Researcher: Which surface of the target, a redoxin family protein, does this nanobody cover?

Target: MKYLNLAAITLAATFAAHTASADELAGWKDNTPQSLQSLKAPVRIVNLWATWCGPCRKEMPAMSKWYKAQKKGSVDMVGIALDTSDNIGNFLKQTPVSYPIWRYTGANSRNFMKSYGNNIGVLPFTVVEAPKCGYRQTITGEANEKSLTEAVKLAHSKCR

Starting nanobody: DVQLVESGGGLVHPGGSLRLSCAASGRTSSTDKFGWFRQAPGKDREFVAAINRSGGKTYYADSVQGRFTISRDNDKNSVYLQMNSLKPEDTAVYYCAALVILRRSGGLGAAFYWGRGTQVTVSS

Co-folded model of the target and the binder:
């Protein structure tokens, strides 16, 4: 019973994401349509953030440094901003990051966040998944090198 | 636990003015910022203005800079949005928001608490 509950929590988090990732993502600057399917690595990281989110701004330099240190092809990462292109641009001029920045372009960011299991809408919210293996884990609040490394390692292990 | 109640919406002609009020109650001392967002039909909520807890720093979306003024009365736990030179594109439901810093399993996070909204319509 308790073992099924732990496994069920993990599995329940993985299935909602695929329906939420469709069609309402664009490059932050040029508005070119984007799709999570373009991320080909076996593990991907989706980081939900906004420029008004202090904890988001605090974690991003460390996440950028962490991502640059990863082996090519082992993990893809994207930051999806719940914000306007102008706000994103102003922030990135001061705090550039090494991973792609997209923005959510749809009409219901609250439902978009809920589809990842973020029911309260707390940012930052980091989703680490192995999509071909149906595995997903979430980190609510600031992530760091240790939590990202552990989550990615676990995601790789679930896809062997 | 922050409750927010907006008032002061209505119908106004282009070029007119409105003043929105937001009464905050509950645990307002944990709030980092208060702000206003708006939502037009078929669009997501968009940022309008914010003010920090002390009232010393204000933030505005480019689309409202110079026309809107956010202010706060700490004694009344109230936040105000003075909207001048209103345009038809300002038509929306305006939501008061409180940005709260929370401890979560990964670390600190931020989330909004929302009011129910007040309608602003700018039309001839």
């Amino acid at each position: 019973m308790k073992y099924l509950n732990l496994a069920a929590i993990t599995l329940a988090a993985t299935f909602a994401a695929h329906t939420a990732s469709a069609d309402e993502l664009a490059g932050w600057k040029d508005n070119t349509p984007q799709s999570l399917q373009s991320l080909k690595a076996p593990v991907r990281i989706v980081n939900l953030w906004a420029t008004w989110c202090g904890p988001c701004r605090k974690e991003m330099p460390a996440m950028s440094k962490w991502y640059k240190a990863q082996k090519k092809g082992s993990v893809d990462m994207v930051g999806i901003a719940l914000d306007t292109s102008d706000n994103i641009g102003n922030f990135l001029k001061q705090t550039p990051v090494s991973y792609p920045i997209w923005r959510y372009t749809g009409a219901n960011s609250r439902n978009f966040m809920k589809s990842y299991g973020n029911n309260i809408g707390v940012l930052p919210f980091t989703v680490v998944e192995a999509p071909k293996c149906g595995y997903r884990q979430t980190i609510t609040g600031e992530a760091n090198e240790k939590s990202l490394t552990e989550a990615v390692k676990l995601a790789h292990s679930k896809c062997r | 636990d922050v409750q927010l109640v907006e008032s002061g919406g209505g119908l106004v002609h282009p070029g007119g003015s409105l003043r929105l009020s937001c009464a905050a109650s509950g645990r307002t001392s944990s709030t980092d910022k208060f702000g206003w967002f708006r939502q037009a039909p078929g669009k997501d909520r968009e940022f309008v203005a914010a003010i920090n807890r002390s009232g010393g720093k204000t933030y505005y979306a480019d689309s409202v800079q110079g026309r809107f003024t956010i202010s706060r009365d700490n004694d009344k736990n109230s936040v105000y949005l003075q909207m001048n030179s209103l345009k038809p594109e300002d038509t929306a439901v305006y939501y008061c928001a409180a940005l709260v810093i929370l401890r979560r399993s990964g670390g600190l996070g931020a989330a909004f608490y929302w009011g129910r909204g007040t309608q602003v319509t700018v039309s001839s």

Modeller: Mostly loops. Numbering each chain sequentially, without an antibody scheme, CDR3 covers target Trp52, Pro55 and Val122 and hydrogen-bonds to the backbones of target Leu123, Thr140 and Glu142. All structures and outcomes here are predictions, with no binding measurements behind them.

Researcher: The first step swaps binder Leu108→Phe, Gly109→Ile and Ala111→Gln in CDR3. Leu108 meets target Pro55 and Glu142, Ala111 meets target Val122, and Gly109 grazes target Pro55, Val122, Leu123, Pro124 and Gly141. Is this an improvement?

Modeller: No, a large predicted setback, so the start remains the incumbent, our best design so far. No reliable binding arrangement emerges, and no swap can be blamed individually.

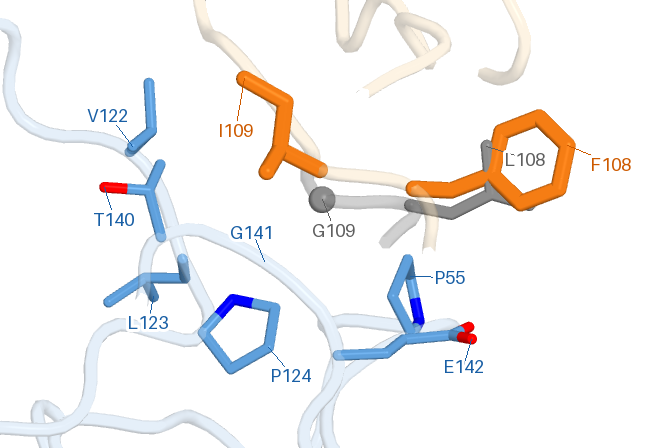
Binder Gly109→Ile and Leu108→Phe near target Pro55, Val122 and Glu142, with old side chains gray, new ones orange and target residues blue. Each close-up shows one of several predicted models, with close polar atoms joined by dashes; the discussion ignores those that don't recur across predictions.

Researcher: Binder Gly107 brushes target Thr140, Gly141 and Glu142. With Gly107→Gln and Gly109→Phe, should we expect improvement?

Modeller: No, expect a steep decline. The nanobody's placement becomes uncertain. Either glycine may provide clearance or a backbone bend that larger residues cannot.

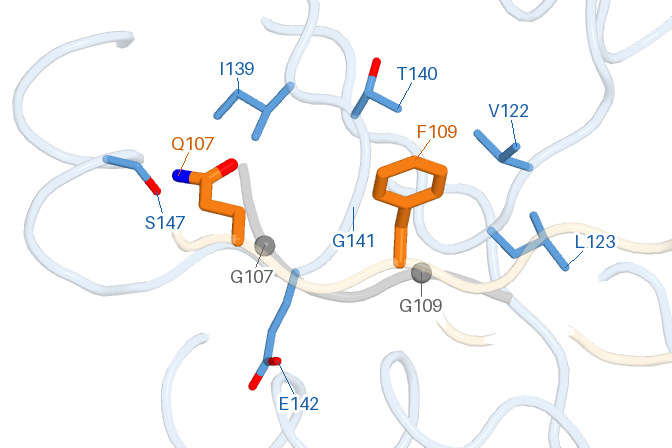
Binder Gly109→Phe and Gly107→Gln near target Val122, Thr140 and Glu142.

Researcher: Binder Ile101, in CDR3, rests against target Pro55. Is Ile101→Val bad news?

Modeller: No, the predicted news is neutral, and a tie keeps the incumbent. The shorter valine loses that contact, which suggests it contributes little.

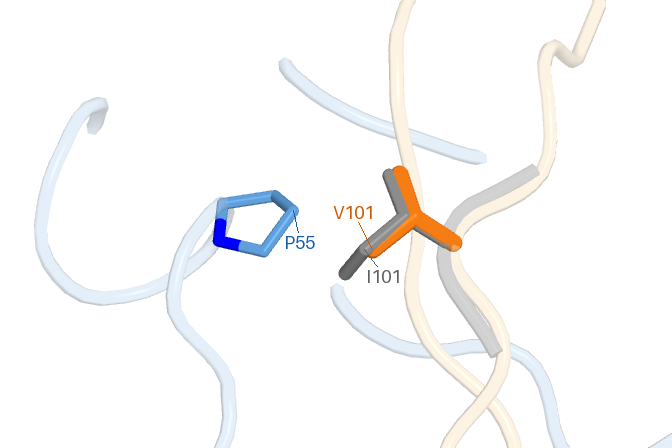
Binder Ile101→Val near target Pro55.

Researcher: Binder Leu102, like Gly109, skims target Val122. What follows from Leu102→Ser with Gly109→Pro?

Modeller: Decline, predicted to be large. There is no dependable fit to inspect. Proline restricts the backbone and may distort CDR3, though the serine could also contribute.

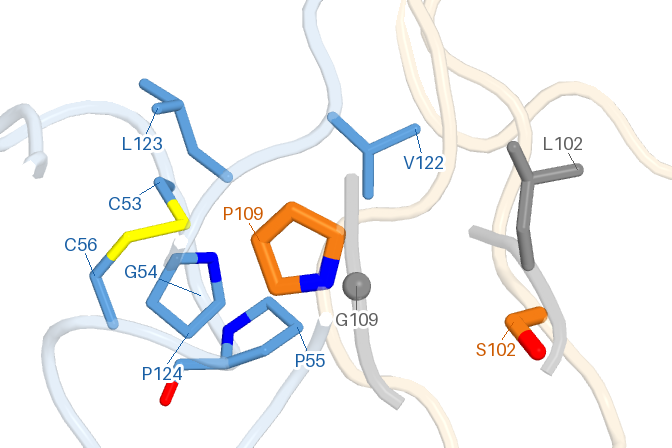
Binder Gly109→Pro and Leu102→Ser, superimposed on the earlier design's pose, near target Pro55 and Val122.

Researcher: Does binder Gly109→Asn alone, beside that same target patch, bind more tightly?

Modeller: No, predicted binding is far weaker, with no convincing placement. Changing this glycine is enough by itself, probably because a side chain crowds the loop's approach.

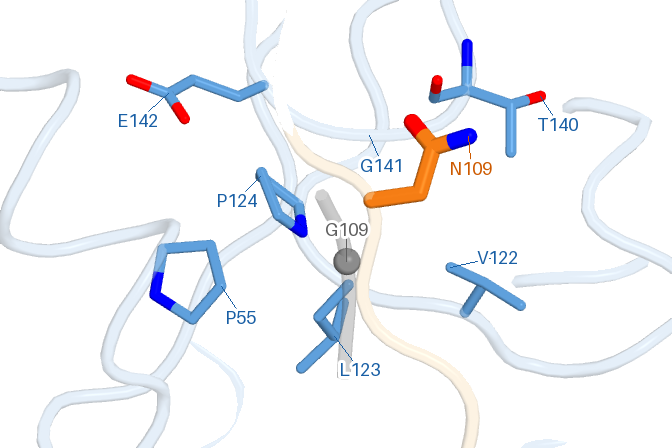
Binder Gly109→Asn near target Val122, Leu123 and Gly141.

Researcher: Binder Asn52, in CDR2, has no lasting target contact, while Leu108 leans on target Pro55. Is Asn52→Lys with Leu108→Tyr an improvement?

Modeller: No, it is predicted to be on par, and neither swap is kept. Lysine stays unengaged. Tyrosine retains the Pro55 contact and the backbone bond to target Glu142, so a ring apparently fits here.

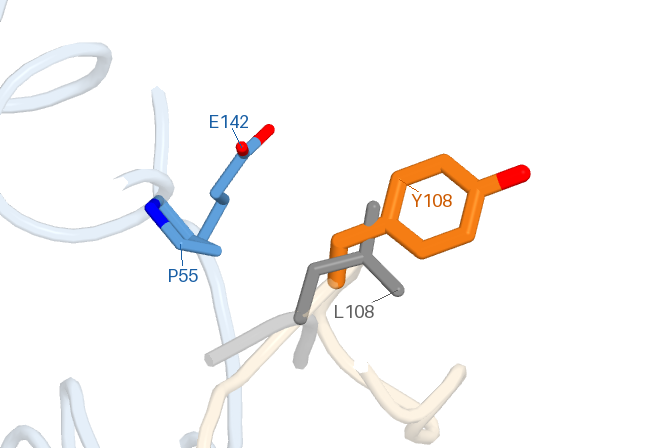
Binder Leu108→Tyr near target Pro55 and Glu142.

Researcher: If we introduce binder Gly109→Leu, where glycine lightly meets target Val122 and Gly141, should we expect improvement?

Modeller: No, expect a decline. Leucine presses against both, and binder Leu108 adds a hydrogen bond to target Glu142. But binder Leu99, Gly106 and Ala111 lose their contacts with target Trp52, Thr140 and Val122, respectively. Making room seems to displace the loop.

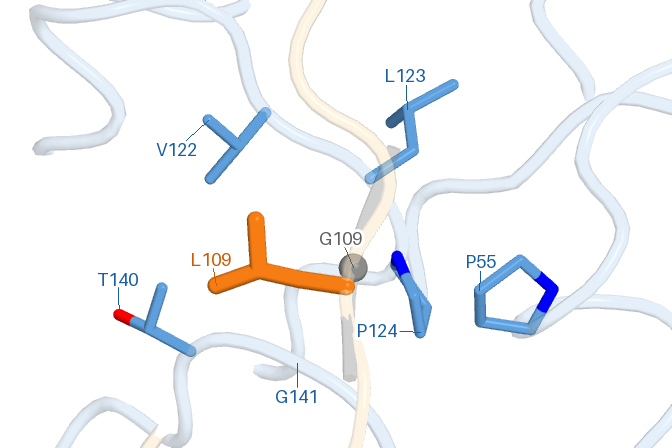
Binder Gly109→Leu near target Val122 and Gly141.

Researcher: Binder Leu108→Gly removes the side chain lying against target Pro55. Is that bad news?

Modeller: Yes, predicted binding suffers badly, and the bound arrangement is unclear. Lost packing and a floppier backbone are both plausible causes.

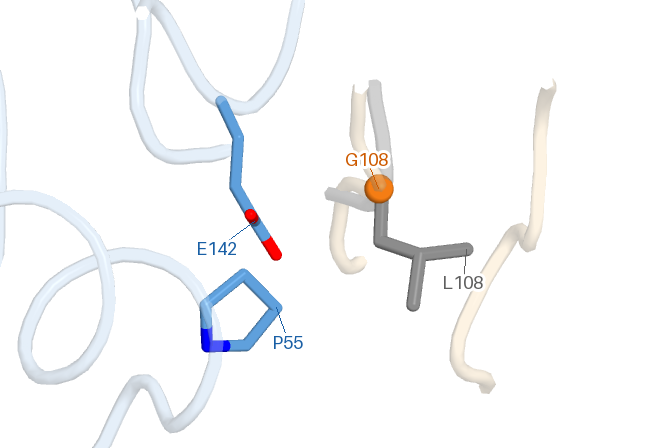
Binder Leu108→Gly near target Pro55 and Glu142.

Researcher: Binder Gly106 shares a backbone hydrogen bond with target Thr140. What effect does Gly106→Ser have?

Modeller: None of consequence is predicted, so the start stays the incumbent. Serine bonds to the backbones of target Thr140 and Glu142, perhaps merely trading one polar arrangement for another.

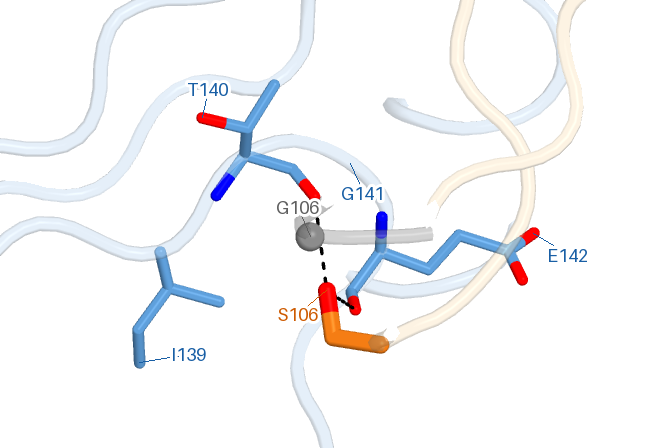
Binder Gly106→Ser near target Thr140 and Glu142.

Researcher: Binder Ala110, in CDR3, touches target Pro55 and pairs backbones with target Leu123. Does Ala110→Ile bind more tightly?

Modeller: Yes, it is predicted to, and becomes the incumbent. Isoleucine keeps both contacts, and binder Asp62 gains a hydrogen bond to target Asn87, although binder Leu108 and Ala111 lose their packing. The larger hydrophobic side chain may fill the space beside Pro55 better.

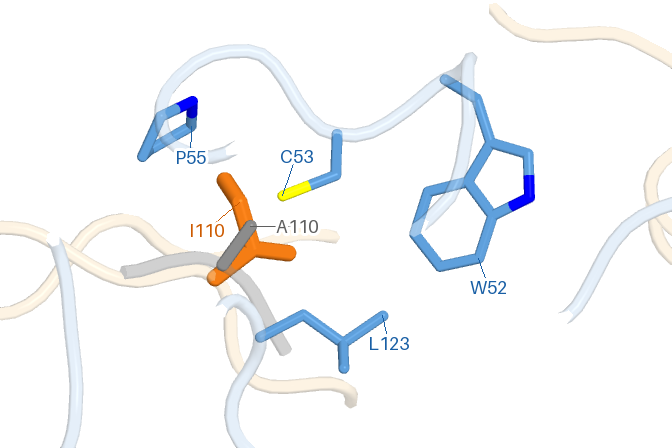
Binder Ala110→Ile near target Trp52, Cys53, Pro55 and Leu123.

Researcher: Binder Ile101 now lacks a consistent contact, and Arg104, also in CDR3, lies against target Thr140. Is Ile101→Thr with Arg104→Phe an improvement over the incumbent?

Modeller: Yes, a predicted improvement, and both carry forward. Threonine stays unengaged, while phenylalanine covers target Val122 as well as Thr140. Binder Leu108 also settles against target Pro55 and Glu142. An aromatic ring plausibly suits the nonpolar valine, but neither swap is isolated.

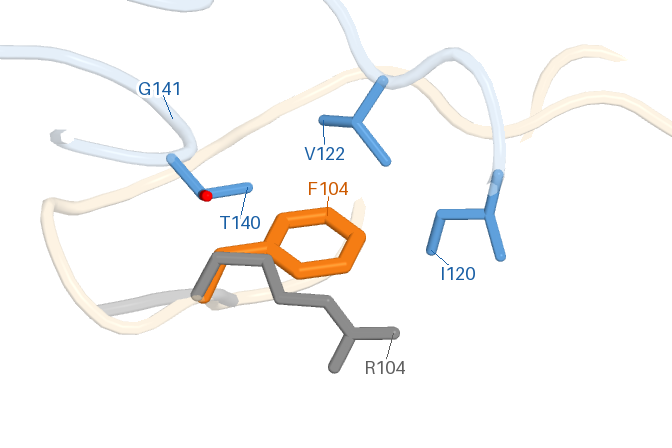
Binder Arg104→Phe near target Val122 and Thr140.

Researcher: With binder Leu108 now against target Pro55 and Glu142, should we expect improvement from Leu108→Asn?

Modeller: No, expect no meaningful change, so the incumbent stays. Asparagine keeps the Pro55 contact and adds hydrogen bonding to Glu142, and binder Phe104 reaches target Gly141. Binder Gly106 and Gly107 lose their backbone bonds to the target, possibly cancelling those gains.

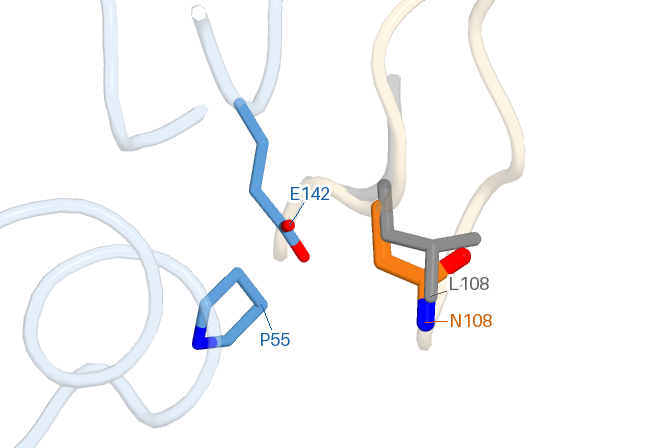
Binder Leu108→Asn near target Pro55 and Glu142.

Researcher: Binder Leu99, early in CDR3, sits against target Trp52. Is Leu99→Glu bad news?

Modeller: No, it is neutral in the prediction, and is not kept. Glutamate lets go of Trp52 and some hydrogen bonds disappear elsewhere. Binder framework residues Gln39 and Glu46 reach target Ala107 and Thr84, which may compensate.

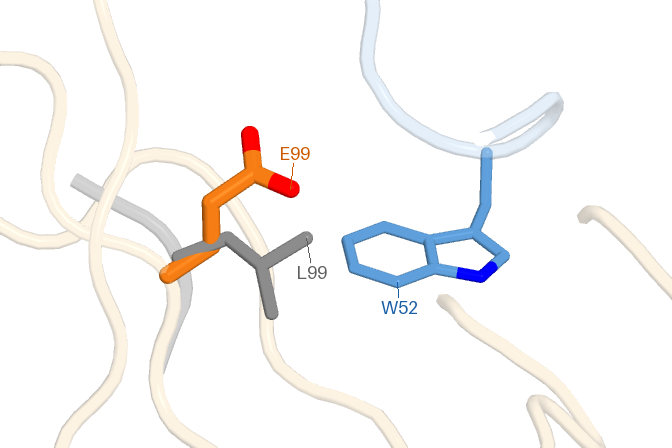
Binder Leu99→Glu near target Trp52.

Researcher: Binder Gly107 pairs backbones with target Glu142, and Gly109 still grazes the patch around target Val122. A verdict on Gly107→Leu with Gly109→Ser?

Modeller: Decline, and a large one as modelled. Leucine rests against Glu142 without the backbone bond, serine makes only glancing contact, and binder Phe104 and Gly106 lose their hold. The loop may need glycine's flexibility, though the swaps' effects cannot be separated.

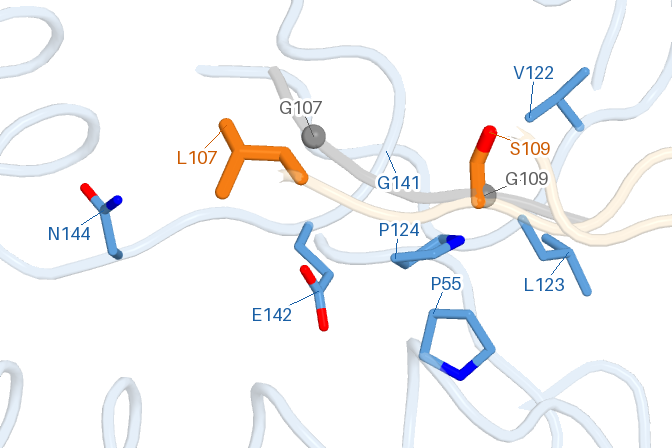
Binder Gly109→Ser and Gly107→Leu near target Val122, Gly141 and Glu142.

Researcher: Binder Ser54, in CDR2, has no regular partner, Leu99 meets target Trp52, and Leu108 meets target Pro55 and Glu142. Does combining Ser54→Ile, Leu99→Glu and Leu108→Asn give tighter binding?

Modeller: Yes, predicted binding is tighter, and all three carry forward. Binder Ile54 stays unengaged, Glu99 only brushes Trp52, and Asn108 holds Pro55 and Glu142. Binder Ile110 gains target Trp52 and Cys53, and binder Asp44 gains target Tyr104, while binder Gly106 and Gly107 lose their backbone bonds. Two of these swaps are neutral alone, and the contacts don't explain why the combination helps.

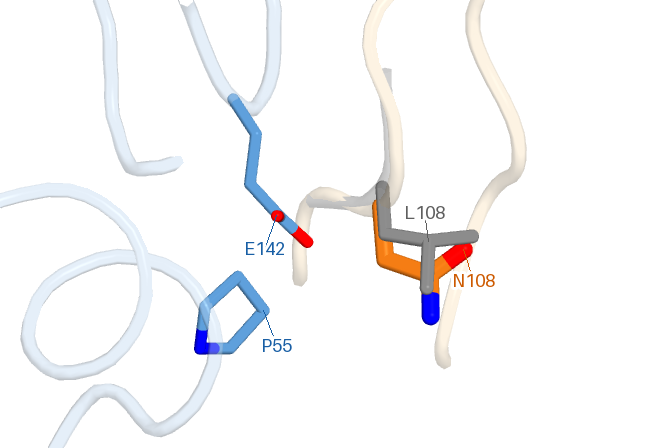
Binder Leu108→Asn near target Pro55 and Glu142.

Researcher: Where does that leave the design?

Modeller: The overall best carries Ser54→Ile, Leu99→Glu, Ile101→Thr, Arg104→Phe, Leu108→Asn and Ala110→Ile. It is predicted to bind far better than the start, with a confidently modelled interface.

Its sequence: DVQLVESGGGLVHPGGSLRLSCAASGRTSSTDKFGWFRQAPGKDREFVAAINRIGGKTYYADSVQGRFTISRDNDKNSVYLQMNSLKPEDTAVYYCAAEVTLRFSGGNGIAFYWGRGTQVTVSS

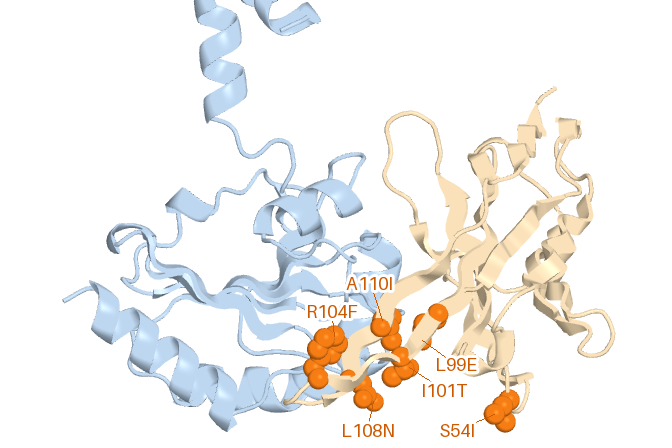
The whole final complex, with the target pale blue, the binder pale orange and side chains that differ from the start as orange spheres.

Researcher: What does this target want from a binder?

Modeller: The predictions favor a CDR3 that pairs backbones with target Leu123 and Glu142 while covering the nonpolar surface nearby. At binder position 110, they favor hydrophobic isoleucine over alanine, facing target Trp52, Cys53, Pro55 and Leu123. At 104, phenylalanine appears to suit target Val122, Thr140 and Gly141, though that evidence comes from paired swaps. Position 108 seems to need a side chain near target Pro55, and leucine, tyrosine and asparagine all serve.

Around these, binder Phe37, Phe47 and Phe112 give target Trp52 aromatic partners, while polar framework residues Gln39, Asp44 and Asp62 supply hydrogen bonds, although no step tests them.

Above all, the predictions favor keeping glycine at binder position 109 and avoiding it at 108. Every variant replacing Gly109 fares worse, so a residue with very little contact can still be the one to leave alone.